# An antibody Fv on bacterial uS5: reading an interface swap by swap

The surface we looked at lies on small ribosomal subunit protein uS5 from Bacteria. The binder covered an exposed strand, leaned on a neighboring helix, and reached over to loops and a second helix beyond. The patch was mixed: basic and acidic side chains sat among small greasy ones. Everything here, structures and outcomes alike, was computed; nothing was measured at the bench.

The target sequence: MNQRNRGARSRRDRDERPRSEFDQKTLQVRRVTRVTSGGKRFNISIVLAIGNHRGSVGIGTGKGLDTALALDKALKSAKKNLLLIPVTKTMSIPHRVESKYGSAEVLIMPAPRRGNIAGSAMRSIFNLAGLKDINSKILSGSKNKLNIARATIEALRKLKPVKK

The starting binder, an antibody Fv numbered sequentially along each chain: VH: EVQLVQSGGGLVKPGGSLRLSCAASGITISDYHMSWVRQAPGKGLEWVSVIRINGNTYYADSVKGRFTISRDNSKNTLYLQMNSLRAEDTAVYYCARHRGGGSAGMRMDYWGQGTLVTVSS VL: DIQMTQSPSSLSASVGDRVTITCRASQSILLDLNWYQQKPGKAPKLLIYAALRLQSGVPSRFSGSGSETEFTLTISSLHPDDFATYYCQQADINNGYTFGQGTKVEIK

Predicted starting complex, target first:
């Protein structure tokens, strides 16, 4: 009998991944006025993008009395709203999409062998998702980082996997 | 527990080639971004290259076209292929693991011991 | 490319002194800044990440602050073990990982 099972915990057991580790990119840090029962206060407001470089990306916001607190809240917010992108085998996207959010309108399309071509907020989202070879354009005049980020997420949400 | 053990350095003539290796244990390198960082004698740190989790590679302008970062996941080893070497490439080369969870650009929280490359006639 | 400029290039200090090192980015990097310590012949050691967060195992006398383009590393009370060279590094996922030129902290 060689079921001595010395290999039960072989190096081939691969079910543990660092799935909780998301890269983060702060897209915006602002001081904002907050009105409380005790008068006006100043908070830090953060827009945060997160991603695992394997097709998942999220956007979150947070406010707090200091940057660390605001960042922790933004991370929690982003994790609740993760998007899983139907990436191609080359980690690109299967087709062109566009969307609006507030004053922001974005267009996203595959760009074979061209790397990621994007403005900074969109580029951060594509990189965090692990996307390759994406072209994009901001079709509106908006400079609002949160609206651009959310428009990008809504456009990516429209992607359909290859199979229908 | 986490260890990055480097090898492959040495003396090479200008125009020559060399491949650096960084063998990892205690982690699976494909789960992390991995970088090479160099330090010329008496000088500061200079980032050289990264391979991301998704396999994308990026290079500092000073080495683009001459250096190639790669990994062999079956050997859990990171490589830097250096071609067309120049005197100014003389440096100690470090491999480093990036860890997530705070900065999108990642913190380099584990470093190899460093490997000296000398490019001289 | 994002340039990272440290100030001062070197400083002399005594044990117990408060030491402040600054780092300036050529454009906003928001919070994407790390600080490293390096002793001669050794690999760098991470101290601070995300501009303000202390790496596990680093003494609490080290702290980081700042955002956007201006960042500070502070050692509240210098220890003999703190004589080293310190580097800031921008860590933006959209760019390379540019280091500052370094600040050498020497015993007075």
């Amino acid at each position: 009998m060689n079921q001595r099972n010395r290999g039960a915990r072989s190096r081939r057991d691969r079910d543990e991944r660092p799935r909780s580790e998301f890269d983060q990119k702060t897209l915006q840090v602002r001081r904002v006025t907050r009105v409380t029962s005790g008068g006006k206060r100043f908070n830090i407001s953060i827009v945060l993008a997160i991603g695992n470089h394997r097709g998942s990306v999220g956007i979150g916001t947070g406010k707090g009395l200091d940057t660390a607190l605001a960042l922790d809240k933004a991370l929690k917010s982003a994790k609740k709203n993760l998007l899983l992108i139907p990436v191609t085998k080359t980690m690109s996207i299967p087709h062109r999409v566009e969307s609006k959010y507030g004053s922001a309108e974005v267009l996203i399309m595959p760009a074979p062998r061209r790397g990621n071509i994007a403005g900074s907020a969109m580029r951060s989202i594509f990189n965090l998702a692990g996307l390759k070879d994406i072209n994009s354009k901001i079709l509106s005049g908006s400079k609002n980082k949160l609206n651009i980020a959310r428009a990008t997420i809504e456009a990516l949400r429209k992607l359909k996997p290859v199979k229908k | 527990e986490v260890q990055l053990v480097q090898s492959g350095g040495g003396l090479v003539k200008p125009g020559g080639s060399l491949r650096l290796s960084c063998a990892a244990s205690g982690i699976t390198i494909s789960d992390y971004h991995m970088s090479w960082v160099r330090q010329a004698p008496g000088k500061g740190l200079e980032w050289v290259s990264v391979i991301r989790i998704n396999g994308n590679t990026y290079y500092a302008d000073s080495v683009k076209g001459r250096f190639t970062i790669s990994r062999d996941n079956s050997k859990n080893t990171l490589y830097l292929q250096m071609n067309s070497l120049r005197a100014e490439d003389t440096a100690v080369y470090y491999c480093a693991r990036h860890r997530g969870g705070g900065s999108a650009g990642m913190r380099m929280d584990y470093w190899g011991q460093g490997t000296l490359v000398t490019v001289s006639s | 490319d994002i340039q990272m400029t440290q100030s001062p290039s070197s400083l002399s200090a005594s044990v117990g002194d408060r030491v402040t090192i600054t780092c300036r980015a050529s454009q906003s990097i928001l919070l994407d800044l790390n600080w490293y310590q390096q002793k001669p012949g050794k690999a760098p050691k991470l101290l601070i990440y995300a501009a303000l967060r202390l790496q596990s195992g680093v003494p609490s006398r080290f702290s980081g602050s700042g955002s956007e383009t201006e960042f500070t590393l502070t050692i509240s009370s210098l220890h003999p073990d703190d004589f080293a060279t310190y580097y800031c590094q921008q860590a933006d996922i959209n760019n390379g990982y540019t280091f500052g030129q370094g600040t050498k902290v020497e015993i007075k």

At the start, VL held the target's strand and helix. Its D32 and D92 formed salt bridges with target K25, L30 and L31 packed around target V29, and L52 rested on target T67 and A68. VH worked the loops: D31 paired with target R54, H33 packed on target H53, N54 gripped target G130 and K132, and R99 paired with target E21.

## VL D92Y

The first mutant carried D92Y, in CDR-L3. The old aspartate formed a salt bridge with target K25.

D92Y on the target: probable impairment, and a large one. The parent sequence stayed. The model gave no dependable placement for Y92. The likely reason is charge: tyrosine cannot replace an acid's salt bridge to a lysine.

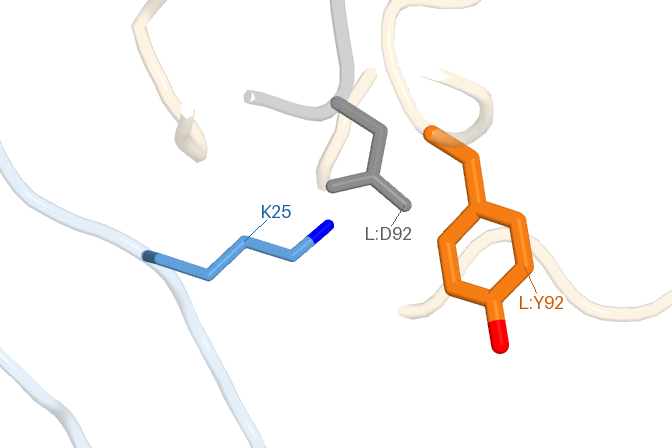
Close-up of VL D92Y, with the old side chain in gray, the new one in orange and target K25 in blue. The close-ups each come from a single predicted structure, whose polar contacts are dashed; the description keeps to bonds found in a majority of the models.

## VH G100T + VH G102I + VL L52P

Next came three swaps together. In CDR-H3, G100 brushed target E21, F22 and D23, and G102 brushed target Q24. In CDR-L2, L52 packed on target T67 and A68.

Following G100T + G102I + L52P, predicted binding to the target was greatly reduced, so the parent sequence stayed. Yet I102 packed on target S20, L75 and K79 and made a backbone-to-backbone H-bond with F22, while P52 kept the old packing. T100 made only light contact. The contacts don't explain the loss, and the swaps can't be separated.

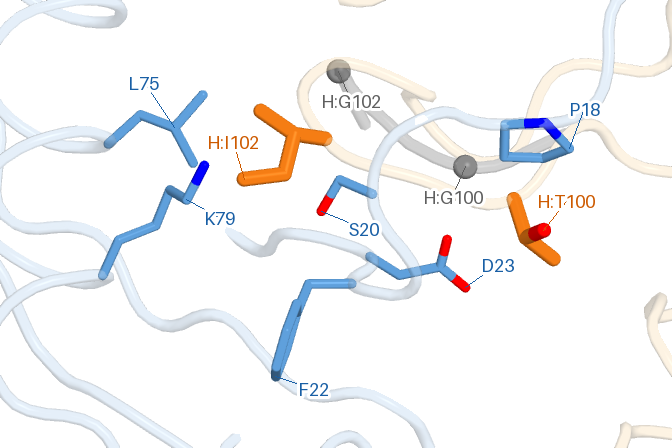
Close-up of VH G102I and G100T, with the old binder laid onto the new pose, near target S20, F22, L75 and K79.

## VH G101N + VH G105R + VL L30Y

Another triple mutant followed. VH G101 shared a backbone-to-backbone H-bond with target F22, G105 lay lightly against target Q24, and VL L30 packed on target T26, L27 and V29.

The G101N + G105R + L30Y substitution was predicted to reduce affinity for the target sharply. The parent sequence stayed. None of the new residues could be placed reliably. Added bulk at the glycines may have disturbed a close fit, but no single swap can be blamed.

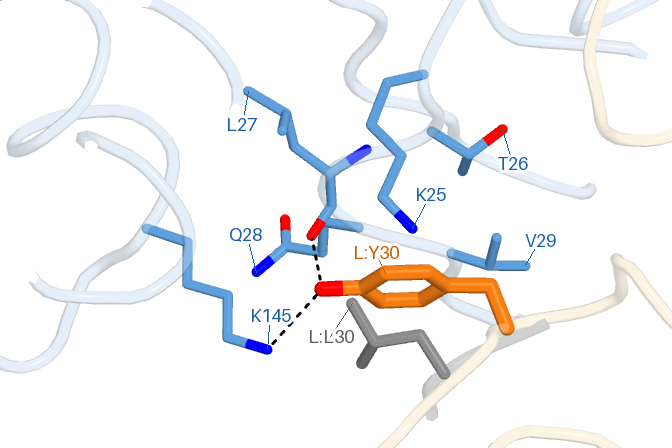
Close-up of VL L30Y, with target K25, T26, L27, Q28 and V29 among the residues drawn.

## VH N54D

This was a single swap in CDR-H2. The N54 side chain H-bonded to the backbone of target G130, its own backbone H-bonded to target K132, and it packed on both.

Introducing N54D was predicted to lower binding to the target by a wide margin, and the parent sequence stayed. D54 kept the backbone H-bond to K132, but its side chain turned to target H53. Nearby, VH I53 lost packing on R54 and VL I93 lost packing on H53. An acid near a lysine might sound helpful; here, the lost amide contact with G130 probably mattered more.

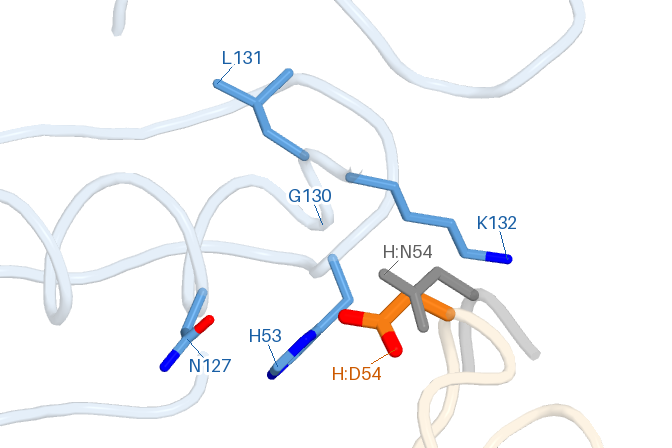
Close-up of VH N54D, with target H53, N127, G130, L131 and K132.

## VL D32I

Back to the light chain, in CDR-L1. D32 was the other acid in a salt bridge with target K25.

The predicted affinity conferred by D32I trailed far behind that of the parent sequence, which stayed. I32 had no trustworthy position in the model. As with D92Y, the likely reason is that an uncharged side chain left the lysine without an acidic partner.

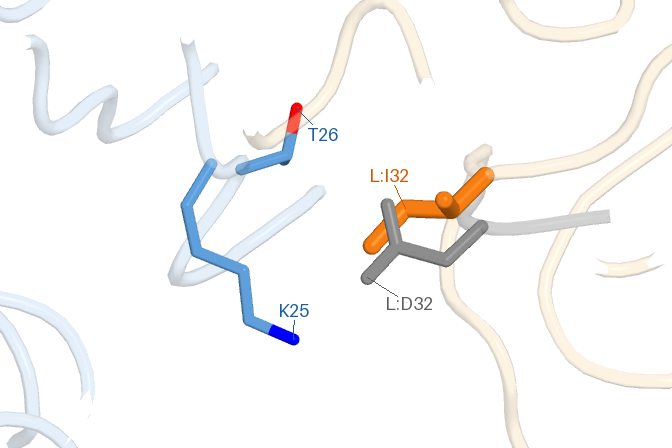
Close-up of VL D32I, with target K25 and T26.

## VH R99Y + VH G100F + VH A104G

Here CDR-H3 changed in three places. R99 held a salt bridge with target E21, G100 brushed target E21, F22 and D23, and A104 touched target Q24 lightly.

R99Y + G100F + A104G on the target: probable improvement, and a plain one. This mutant became the parent sequence. The pose shifted. F100 now packed on target E21, D23, N52 and H53, while Y99 made only light contact and the salt bridge was gone. VH G101 gained a backbone H-bond to D23, but VH M106, VL L52 and VL I93 each lost some packing. The broad aromatic surface of F100 probably helped, though the three swaps were never separated.

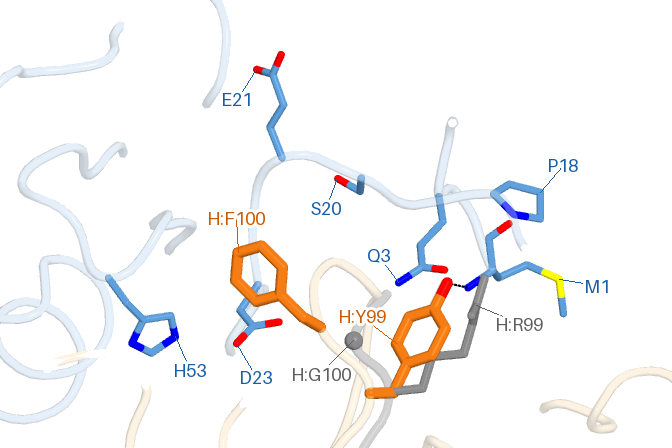
Close-up of VH G100F and R99Y, with target P18, S20, E21, D23 and H53 among the residues drawn.

## VH F100S + VH G101F + VL N94G

This mutant altered the new F100 and its neighbor G101, whose backbone H-bonded to target S20 and D23. It also changed VL N94, which packed on target R123 and H-bonded to target S124 and N127.

Following F100S + G101F + N94G, predicted binding to the target was greatly reduced. The parent sequence stayed. None of the three replacements was placed with confidence. Serine and glycine offer far less surface than the residues they replaced, which may be part of the story.

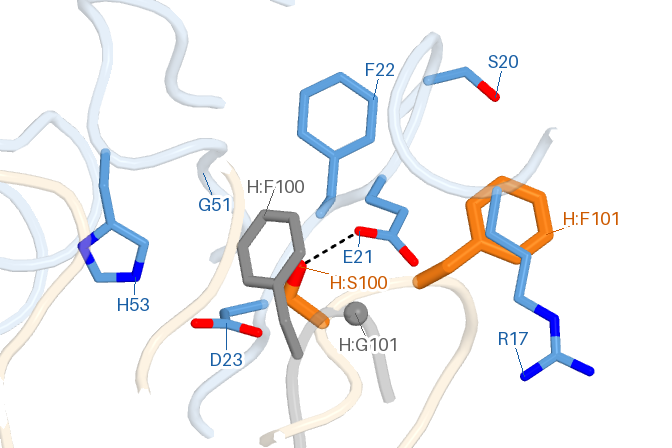
Close-up of VH F100S and G101F, with target S20, E21, F22, D23 and H53 among the residues drawn.

## VH F100I + VH M106F + VL N94D

The same region was tried again. F100 packed on target E21, D23, N52 and H53, M106 lay lightly against D23, and VL N94 held R123, S124 and N127.

The F100I + M106F + N94D substitution was predicted to reduce affinity for the target, plainly but not drastically. The parent sequence stayed. I100 packed only on target F22 and D23, F106 packed on D23 and H53, and D94 kept the contacts of N94. The smaller, non-aromatic I100 may have cost some coverage, but the swaps came as a set.

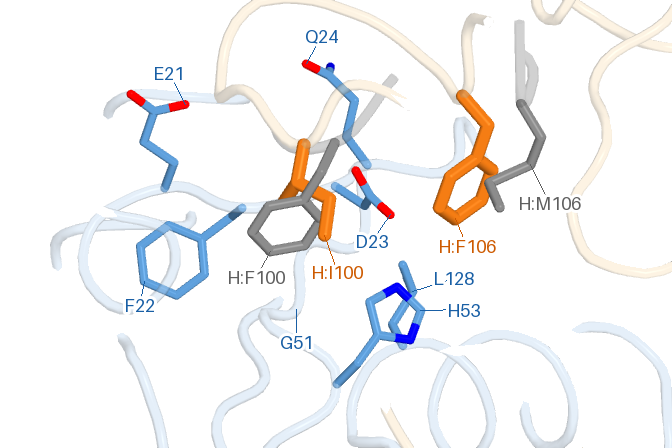
Close-up of VH F100I and M106F, with target E21, F22, D23, Q24 and H53 among the residues drawn.

## VH I53Y + VH G104M + VH R107S

I53 packed on target H53 and R54, G104 grazed target Q24, and R107 had no steady target contact.

Introducing I53Y + G104M + R107S was predicted to lower binding to the target, again plainly. The parent sequence stayed. M104 gained backbone H-bonds to target D23 and Q24 and packed on K25. But the pose shifted: Y53 kept only H53, D31 lost its salt bridge with R54, and H33 lost its H-bonds to D23 and H53. The larger side chains may have pushed the binder off its earlier fit.

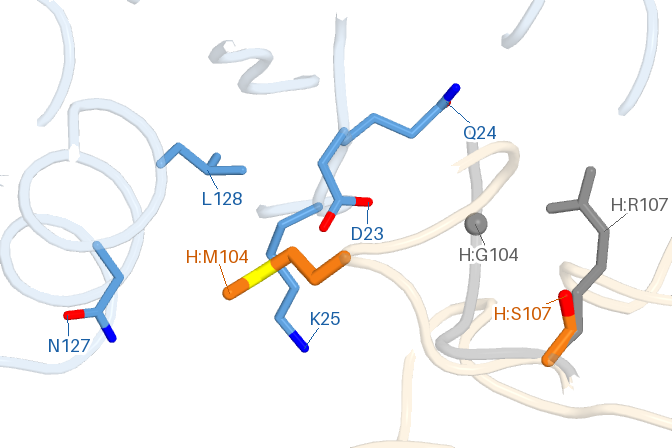
Close-up of VH G104M and R107S, with the old binder laid onto the new pose, near target D23, Q24 and K25.

## VH S30N

In CDR-H1, S30 only grazed target R54.

The predicted affinity conferred by S30N equaled that of the parent sequence, near enough, and the parent sequence was kept. N30 grazed R54 in the same way, and VH G102 gained a backbone H-bond to target Q24. One small polar residue had replaced another at the edge, so little change is unsurprising.

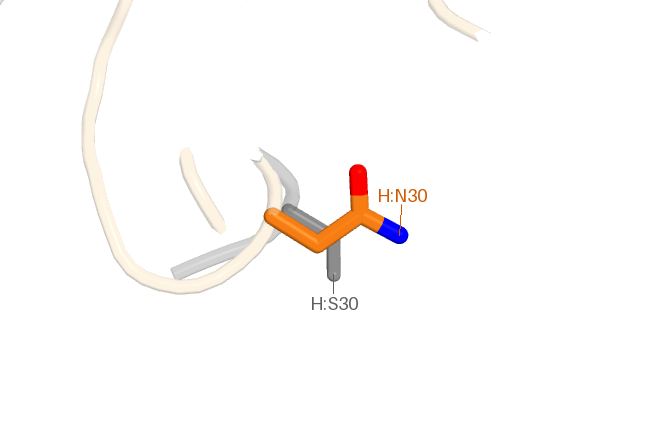
Close-up of VH S30N, with no target residue close enough to be drawn.

## VL R53K

In CDR-L2 of the parent sequence, R53 lay loosely near target A68 and L71.

R53K on the target: probable wash. The parent sequence was kept. K53 made no steady contact. Positive charge was preserved and little contact was at stake, which probably explains the result.

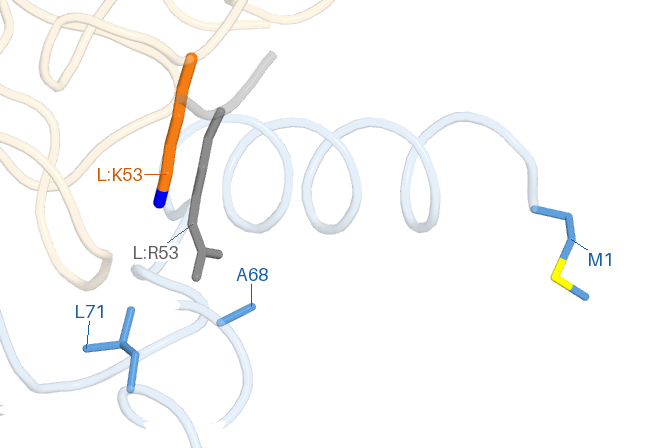
Close-up of VL R53K, with target A68 and L71 among the residues drawn.

## VH N54D + VL Y49W + VL N94H

N54D returned in company. N54 still held target G130 and K132, Y49 in the VL framework touched nothing steadily, and VL N94 held target R123, S124 and N127.

Following N54D + Y49W + N94H, predicted binding to the target was reduced, and the parent sequence stayed. The pose shifted. W49 packed on target Q24, VH Y99 H-bonded to E21, and VH R107 formed a salt bridge with D23. Against that, D54 lost steady contact, H94 barely reached R123, and VH H33 let go of D23 and H53. The lost polar contacts probably outweighed the gains.

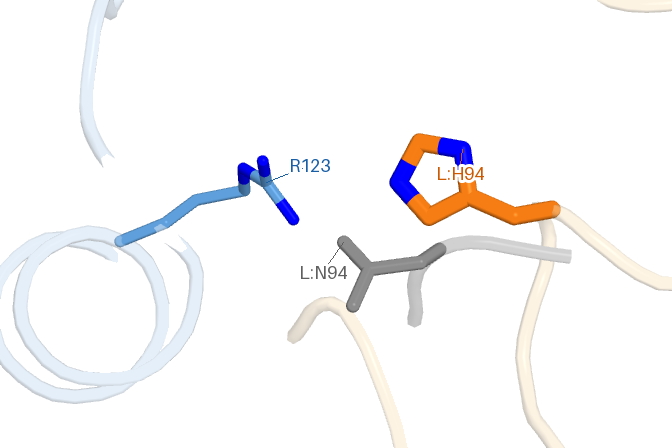
Close-up of VL N94H, with the old binder laid onto the new pose, near target R123.

## VH S30E

S30 was tested again, this time with an acid beside target R54.

The S30E substitution was predicted to be neutral with respect to affinity for the target, and the parent sequence was kept. E30 only skimmed R54 and formed no salt bridge, so its charge probably went unused.

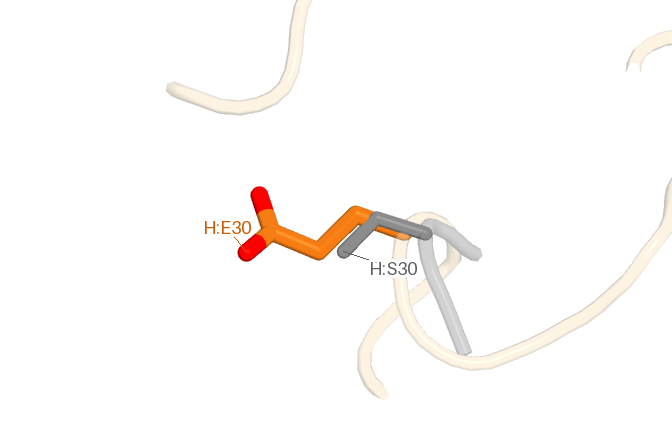
Close-up of VH S30E, with no target residue close enough to be drawn.

## VL G96P

G96, in CDR-L3, had no steady target contact.

Introducing G96P was predicted to raise binding to the target, plainly. This mutant became the parent sequence. P96 touched nothing either. Elsewhere, the VH N54 side chain reached the backbone of target H53, and VL I93 packed on H53, while VH D31 lost its salt bridge with R54 and N54 lost some of its hold on G130 and K132. Those contacts don't settle the matter; proline's rigidity may have steadied the loop.

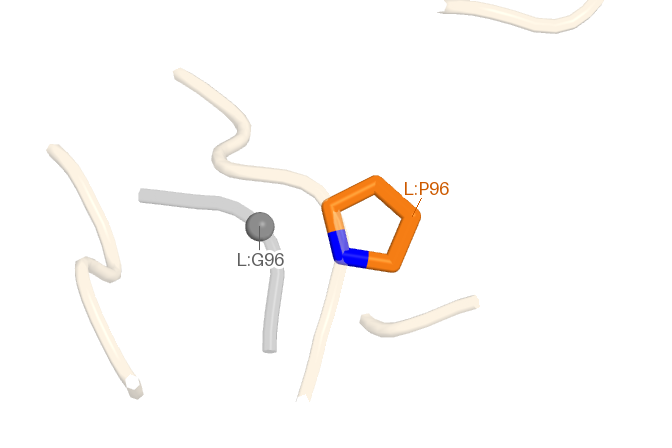
Close-up of VL G96P, with no target residue close enough to be drawn.

## VH H33F

H33, in CDR-H1, H-bonded to target D23 and packed on target H53.

The predicted affinity conferred by H33F plainly exceeded that of the parent sequence, and the mutant took its place. F33 gave up the H-bond but still packed on H53. With a shift in pose, D31 regained its salt bridge with R54 and N54 its contacts with K132, though N54 left H53 and VH G101 lost its backbone H-bond to D23. An aromatic ring seems to have suited H53 well enough to offset the lost polar contact.

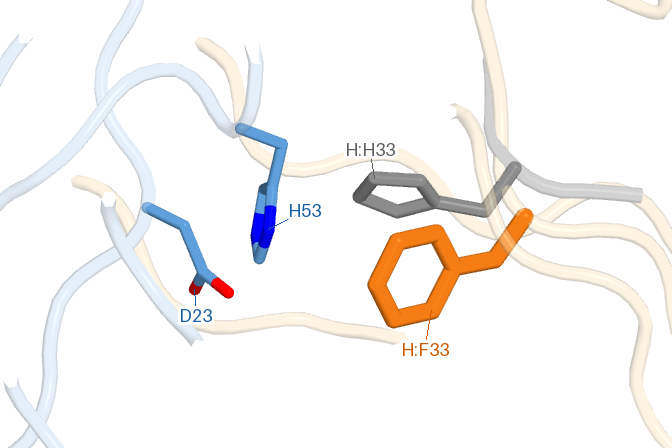
Close-up of VH H33F, with target D23 and H53.

## VH N56L

N56, in CDR-H2, packed on target K132.

N56L on the target: probable wash. The parent sequence was kept. L56 packed on K132 too, and VH R52 gained an H-bond to target N127. The contact at K132 apparently did not depend on the amide.

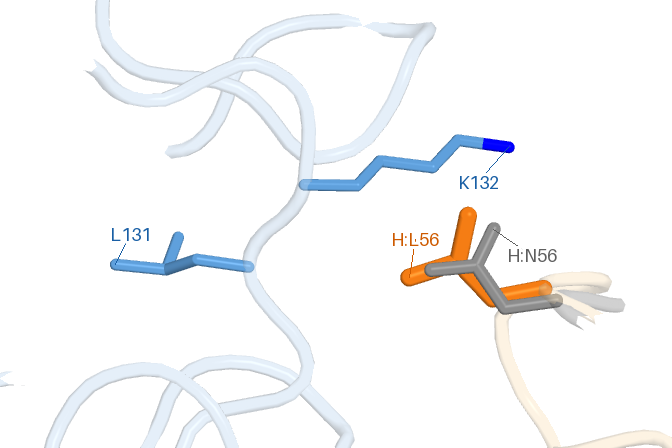
Close-up of VH N56L, with target L131 and K132.

## The best design

The H33F mutant finished as the overall best, carrying R99Y, G100F, A104G and H33F in VH and G96P in VL. It was predicted to bind far better than the starting design.

The final sequence: VH: EVQLVQSGGGLVKPGGSLRLSCAASGITISDYFMSWVRQAPGKGLEWVSVIRINGNTYYADSVKGRFTISRDNSKNTLYLQMNSLRAEDTAVYYCARHYFGGSGGMRMDYWGQGTLVTVSS VL: DIQMTQSPSSLSASVGDRVTITCRASQSILLDLNWYQQKPGKAPKLLIYAALRLQSGVPSRFSGSGSETEFTLTISSLHPDDFATYYCQQADINNPYTFGQGTKVEIK

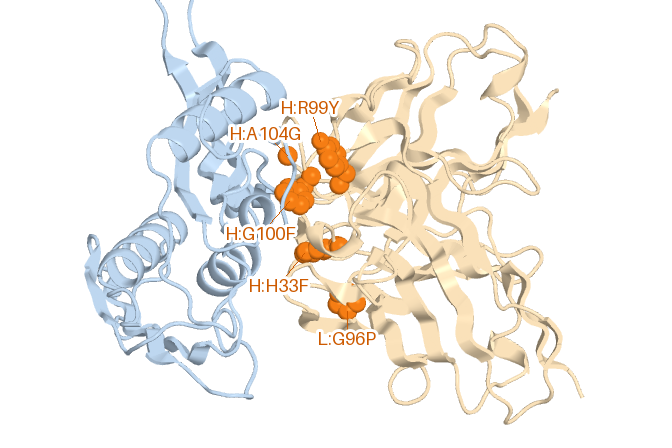
The whole final complex, with the target in pale blue, the binder in pale orange and the side chains that differ from the start as orange spheres.

## What this target wants from a binder

The predictions favor acids at VL 32 and 92, facing target K25; each was lost alone, at a large predicted cost. They favor asparagine at VH 54, by target G130 and K132, since aspartate alone did badly there. Around target H53, they favor aromatic surface: F33 helped by itself, and F100 arrived in a group that helped, while groups replacing it with serine or isoleucine fell back.

In the final model, greasy VL L30, L31 and L52 covered the target's strand and helix, and N94 held its second helix. Changes at L30, L52 and N94 appeared only in losing groups, so keeping those residues is sensible rather than proven. The same caution applies to glycine at VH 101.

There was freedom at VH 30 and 56 and, for a lysine, at VL 53. Proline at VL 96 was favored without touching the target. Above all, avoid trading away the acids facing K25, and don't assume that a new contact, or a new charge near an opposite one, will pay for what it displaces.